Mutating a minibinder against an ADP-ribosylglycohydrolase family protein

The target is an ADP-ribosylglycohydrolase family protein from Grimontia, possibly a single domain of it.

Target sequence: MKGSCLCGAVQYEVKKLSSPITHCSCSACRKSNGAAFNTAAAVLPEDFQWLKGEEKVSQFESSPGTKRHFCSVCGSPLVKMKKGGAFHALRVASLDEDPGQIPELRIWKSDEVSWLSYEHDMPQYDEWQPGR

Starting binder sequence: GLEEMREFLSNESFKEYFFQFIEQRFADNPEEAEELKEMVESGGDENYEVLYKVYEETLEALS

Predicted complex (target, then binder):
Amino acid sequence: MKGSCLCGAVQYEVKKLSSPITHCSCSACRKSNGAAFNTAAAVLPEDFQWLKGEEKVSQFESSPGTKRHFCSVCGSPLVKMKKGGAFHALRVASLDEDPGQIPELRIWKSDEVSWLSYEHDMPQYDEWQPGR
Amino acid sequence: GLEEMREFLSNESFKEYFFQFIEQRFADNPEEAEELKEMVESGGDENYEVLYKVYEETLEALS
């Protein structure tokens, strides 16, 4: 499976996901992804490789030995790596192909933002809202 | 808690991931890896402190 950043300067390949897909709502995940939660799965280091633009990958050490990798051109978060860690944590939404799996676990729900709710009816549009 | 870990491990896909994590995490100590897997299979509760720390590490790798 191939994935990329928004601008296409960085591309990677993942041979397979080694875990179910998980949603994490901790503040680090929310801030690093600019989203209400992060969608992640574990990948073995040997199953992950950069295909294009590795020199344009920046990283932020969010805790000792844990680095969050993102495209330095467009800011797209791609993968979290831990020094000596058994697995990388892939940002699954950056895949350009369907992983063939659905989210199966929510972690750090206690850190979920108070304003996130889908328990009410919301207008839904396949594209832009009409009259935009 | 230990109840959440047991529920996690009752799911076959998460159990398979957990075993893969153990294999990679303890690659340099295969005897310890086998002991941990046996604790999961047996359902014993006396050594859950070690399993629970591994469980927390598996969750970190999912975030």

Every structure and every effect on binding described here comes from computation, not from experiment.

1. The first candidate changes the starting design, our baseline, by Q to N at position 24, A to L at position 61 and S to L at position 63. Owing to these mutations, the modelled complex weakens. In the baseline, the binder's Q24 rests against the target's L44, A86 and F87, while its A61 grazes the surface near target F87. Its terminal S63 hydrogen-bonds to the target's K80 and R91. Leucines may crowd this end of the binder, but the candidate has no reliable pose in which to check that.

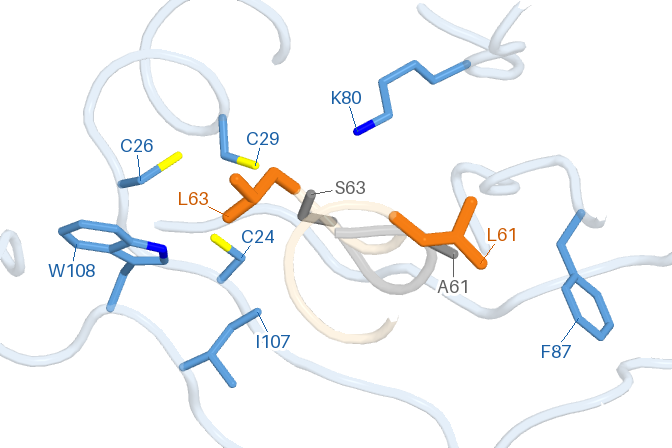
S to L at position 63 and A to L at position 61 near target C24, K80 and F87, with old side chains gray, new ones orange and target residues blue. Each close-up shows one of several predicted models, with close polar atoms joined by dashes; the description keeps to bonds found in a majority of the models.

2. With L to A at position 59 and E to Y at position 60, both in helix 4, the predicted association deteriorates. The binder's L59 only brushes the target's L105 and I107, and alanine loses that touch. Tyrosine lies against the target's K82 and hydrogen-bonds to the backbone of A86 and F87, but gives up glutamate's salt bridge with K82. The new contacts may not repay the lost charge pairing.

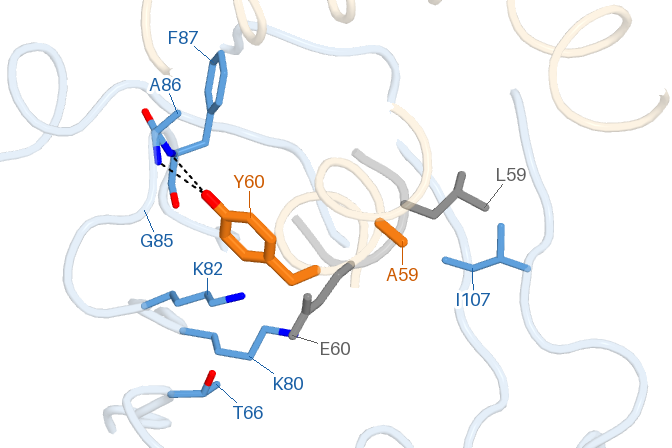
E to Y at position 60 and L to A at position 59, with target K80, K82, F87 and I107.

3. The pairing of E to R at position 41 with L to M at position 62 is computed to be favorable. Binder position 41, in helix 3, makes no lasting contact either way. At position 62, leucine packs against the target's T22, whereas the long, flexible methionine also reaches S19, P20 and L105. The binder's F8 and L59 pick up target I107, although its F14 and F21 shed some contacts. Methionine is the likelier contributor, but it is not tested alone. Both mutations enter the baseline.

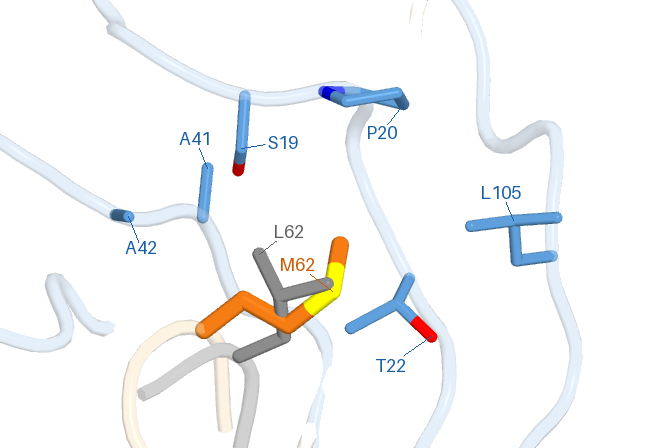
L to M at position 62, with target S19, P20, T22 and L105.

4. What F to L at position 8, F to K at position 21 and L to M at position 59 do, basically, is sharply reduce predicted binding. The original side chains all make hydrophobic contacts: binder F8 with the target's L105 and I107, F21 with its F87, and L59 with its I107. No dependable pose emerges. Replacing a ring beside target F87 with a charge is a plausible cost, though the three effects cannot be separated.

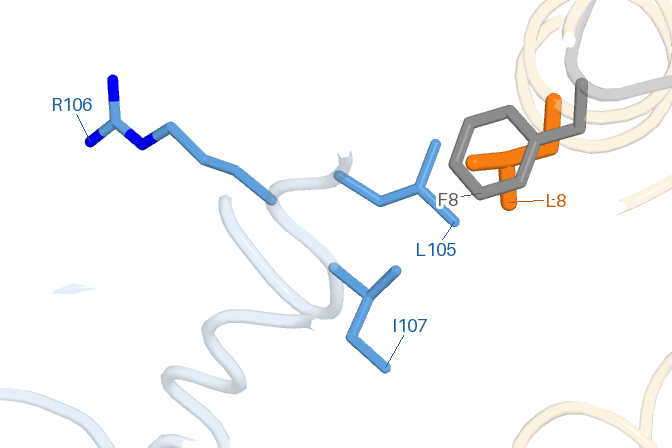
F to L at position 8, with target L105, R106 and I107.

5. After F to A at position 8 and S to R at position 13, the modelled complex stays about as strong as before. Alanine removes helix 1's packing against the target's L105 and I107. Arginine, in helix 2, keeps serine's contact with target P20, extends to S19 and Q101, and forms a salt bridge with E104. Loss and gain may cancel, and the baseline is unchanged.

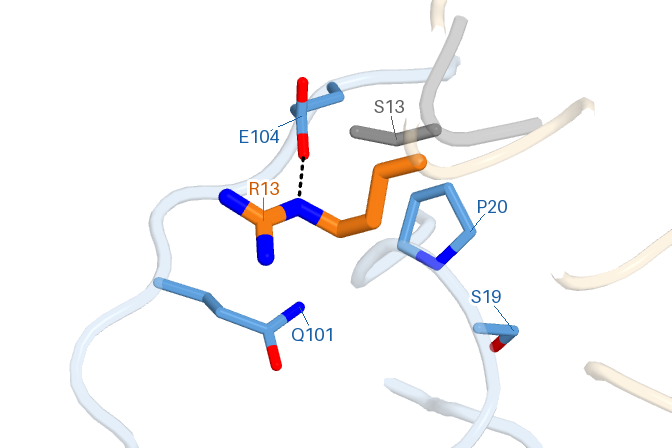
S to R at position 13, with target S19, P20, Q101 and E104.

6. With N to H at position 11, the predicted association seems to hold. This loop asparagine hydrogen-bonds to the target's E104, while histidine merely skims L105. The binder's S13 takes over the bond to E104, which may explain why so little changes. Histidine is not kept.

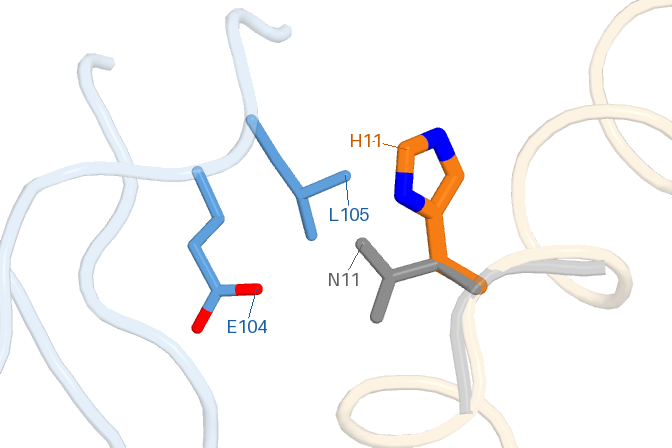
N to H at position 11, with target E104 and L105.

7. The combination of F to Y at position 8, S to P at position 13 and Y to W at position 17 is predicted to be highly unfavorable. The pose shifts, and binder positions 8 and 13 lose their hold. Tyrosine 17 lies against the target's S18, S19, A42 and F87, but tryptophan ends up against P20, E104 and L105. The larger ring may not fit the original site, and proline may also disturb helix 2.

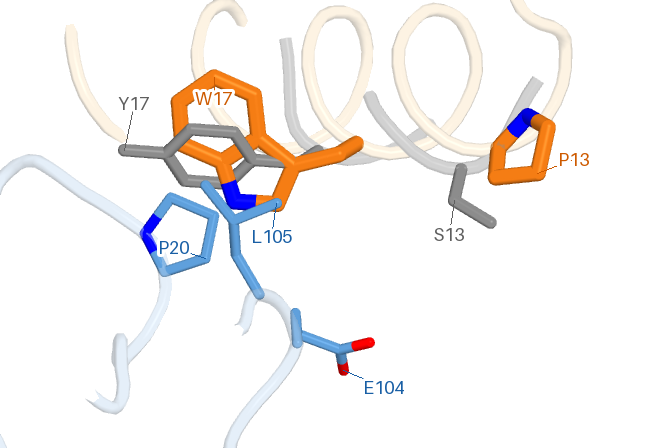
Y to W at position 17 and S to P at position 13, with target P20, E104 and L105 and the old binder laid onto the new pose.

8. What Y to E at position 17 and R to E at position 25 do is greatly reduce predicted binding, leaving no trustworthy pose. The binder's R25 has no stable target contact to lose. Suspicion therefore falls on position 17, where a carboxylate would replace a ring beside the target's nonpolar A42 and F87.

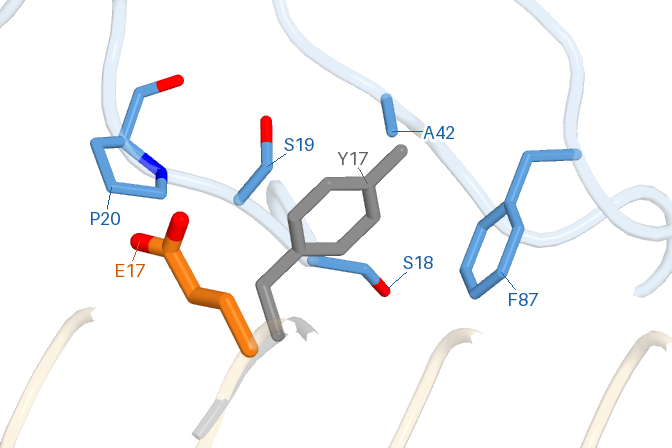
Y to E at position 17, overlaid on the earlier pose, with target S18, S19, A42 and F87.

9. Owing to F to W at position 14, M to F at position 62 and S to D at position 63, the modelled complex weakens severely. In the baseline, binder F14 touches the target's L105, M62 fits along its S19, P20, T22 and L105, and S63 sits against its C24. Bulkier rings may overfill these spaces, but without a credible pose no mutation can be singled out.

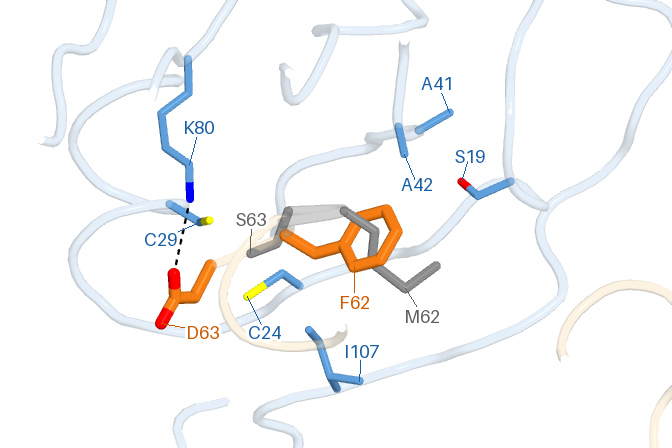
M to F at position 62 and S to D at position 63, with target S19, C24, A42 and K80.

10. With Y to F at position 17, the predicted association improves. The ring keeps its contacts with the target's S18, S19, A42 and F87. Elsewhere, binder S63 gains a hydrogen bond to target K80, and binder M62 loses target L105. Only a hydroxyl is removed, which suggests that this site prefers a fully nonpolar ring, perhaps because shielding a hydroxyl from water is costly. F17 joins the baseline.

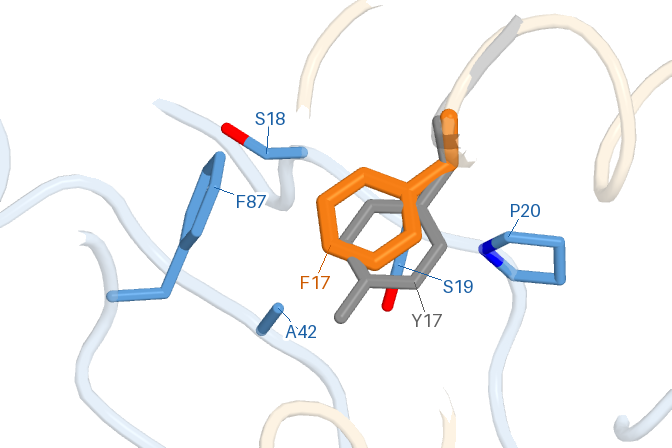
Y to F at position 17, with target S18, S19, A42 and F87.

11. The mutation F to H at position 17 is computed to be strongly unfavorable. Phenylalanine's fit against the target's S18, S19, A42 and F87 gives way to no reliable pose at all. Histidine is aromatic too, but smaller and more polar, so a ring alone appears insufficient here.

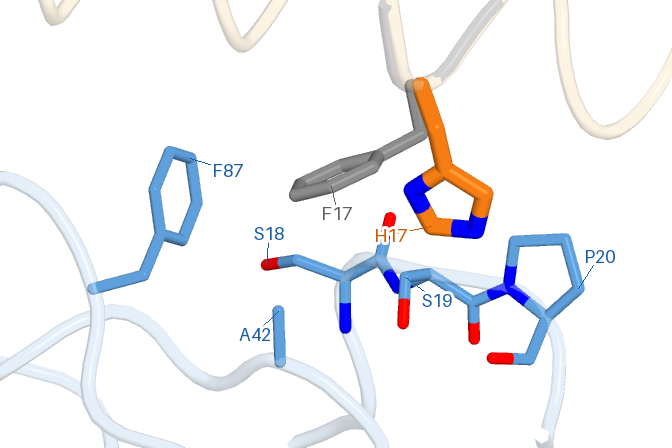
F to H at position 17, overlaid on the earlier pose, with target S19, A42 and F87.

12. What N to K at position 11, Q to N at position 20 and M to I at position 62 do is reduce predicted binding. Binder position 11 remains marginal, and the shorter N20 only grazes the target's F87, where glutamine packs. Branched isoleucine keeps target T22 but misses S19 and P20. Lost reach at positions 20 and 62 is a reasonable explanation.

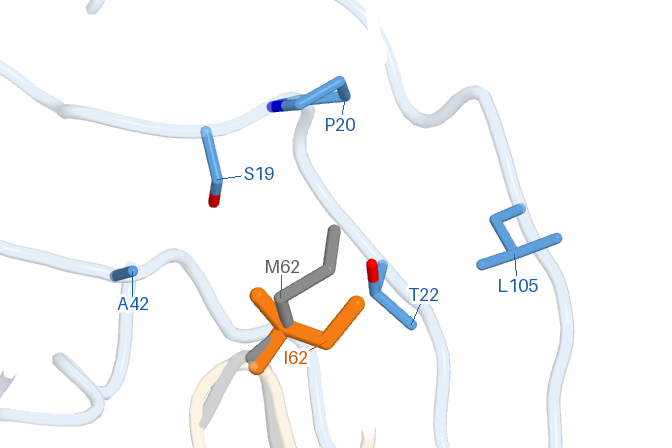
M to I at position 62, with target S19, P20 and T22.

13. After F to E at position 17 and Q to E at position 24, the modelled complex weakens drastically and has no convincing pose. Both original binder residues lie against the target's F87. As in candidate 8, glutamate seems a poor substitute for the ring at 17, though the new charge at 24 may contribute.

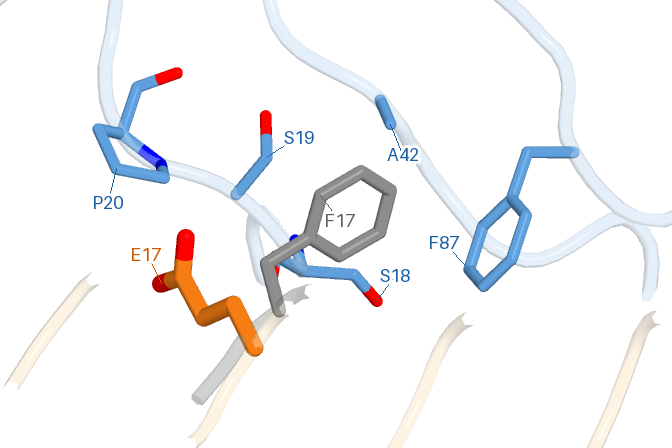
F to E at position 17, overlaid on the earlier pose, with target S19, A42 and F87.

14. With F to M at position 8 and S to N at position 63, the predicted association seems to hold. Methionine keeps the target's L105 but loses I107. Asparagine retains hydrogen bonding to target K80 and R91 and adds contacts with C29 and N38. Each preserves much of the old residue's role, and neither is carried forward.

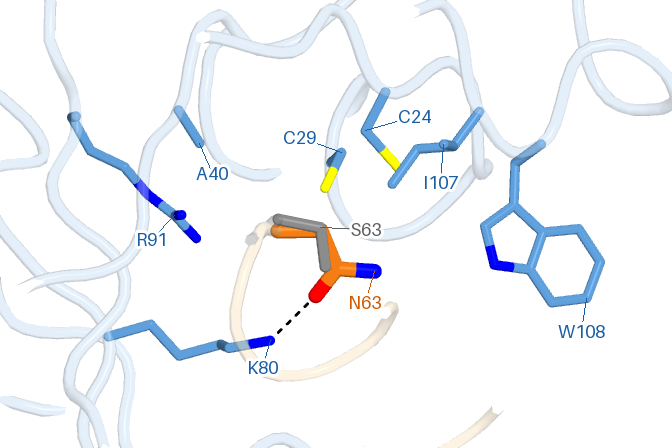
S to N at position 63, with target C24, C29, K80 and R91.

15. The set of N to T at position 11, Y to S at position 52 and E to D at position 60 is predicted to be favorable. Binder position 11 still makes only glancing contact, and position 52 makes no persistent contact. Aspartate keeps the backbone hydrogen bond to the target's K80 and the salt bridge with K82, and now pairs with K80's charge too. The shorter acid may sit better between these lysines, although its effect is not isolated. All three mutations enter the baseline.

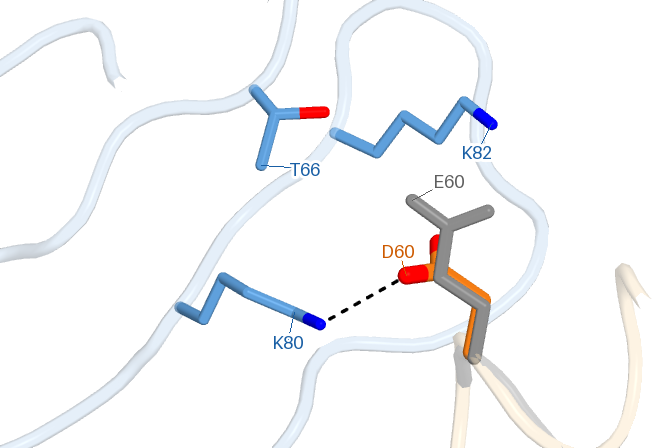
E to D at position 60, with target T66, K80 and K82.

16. What F to K at position 14, F to V at position 17 and Q to G at position 24 do is cut predicted binding steeply. Lysine still touches the target's L105, but valine trades target S18, S19, A42 and F87 for P20. Glycine gives up target L44 and F87, and binder Q20 also loses F87. Helix 2 probably loses too much of its packing surface.

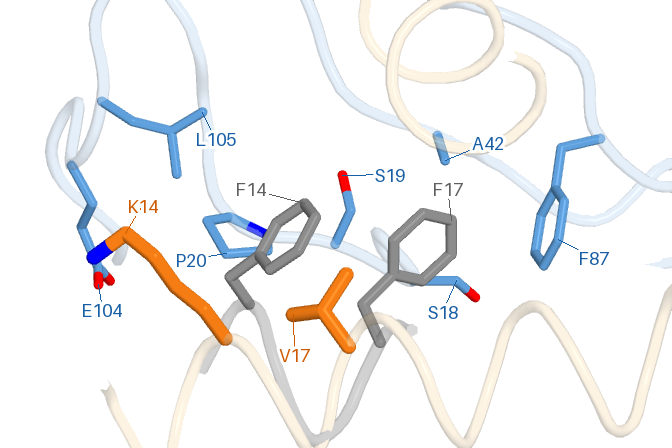
F to V at position 17 and F to K at position 14, with target P20, A42, F87 and L105.

17. After S to R at position 13 and Q to K at position 24, the modelled complex stays about as it was. Arginine replaces serine's hydrogen bond to the target's E104 with a salt bridge, but loses P20. Lysine keeps target L44 and F87 and adds a salt bridge with E46. The contacts do not show why these charge pairs bring no gain, though solvent exposure may blunt them. The baseline stands.

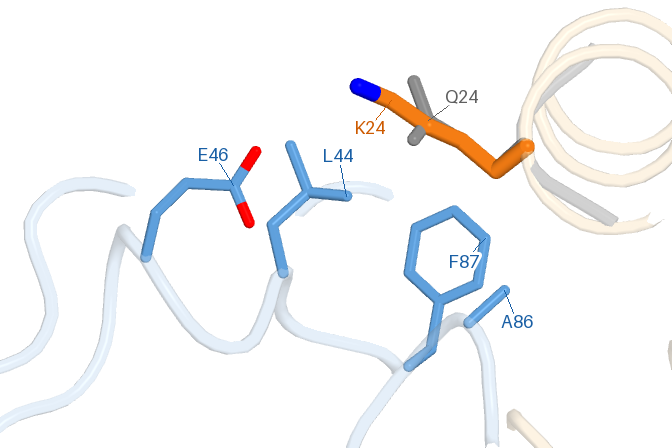
Q to K at position 24, with target L44, E46 and F87.

The best design is candidate 15, whose predicted binding is far better than the starting design's and whose modelled interface is confident. It carries T11, F17, R41, S52, D60 and M62.

Final binder sequence: GLEEMREFLSTESFKEFFFQFIEQRFADNPEEAEELKEMVRSGGDENYEVLSKVYEETLDAMS

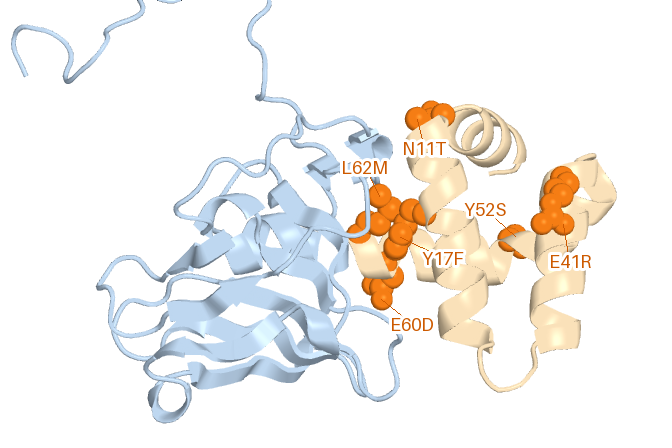
The final complex, with the target pale blue, the binder pale orange and side chains that differ from the start shown as orange spheres.

The predictions favor a binder that engages this target mainly through helix 2 and the C-terminal end of helix 4. The clearest preference is for phenylalanine at binder position 17, against the target's S18, S19, A42 and F87. It outperforms tyrosine and histidine in direct comparisons, and every candidate with glutamate, valine or tryptophan there fares much worse. Binder Q20, F21 and Q24 complete the packing around target F87, and candidates that shorten 20 or 24, or put a charge at 21, also fall behind.

The remaining preferences rest on combined mutations. The predictions favor a flexible methionine at binder position 62, along target S19, P20 and T22, over branched or aromatic residues. They favor an acid at 60, apparently best as aspartate, for target K80 and K82, and a small, neutral, polar residue at 63 near target K80 and R91. Hydrophobic F8, F14 and L59 on the binder cover the target's L105 and I107, though position 8 shows some tolerance. Extra salt bridges from binder positions 13 and 24 bring no computed benefit. The main things to avoid are polarity at 17, lost packing around target F87 and added bulk at the binder's C terminus.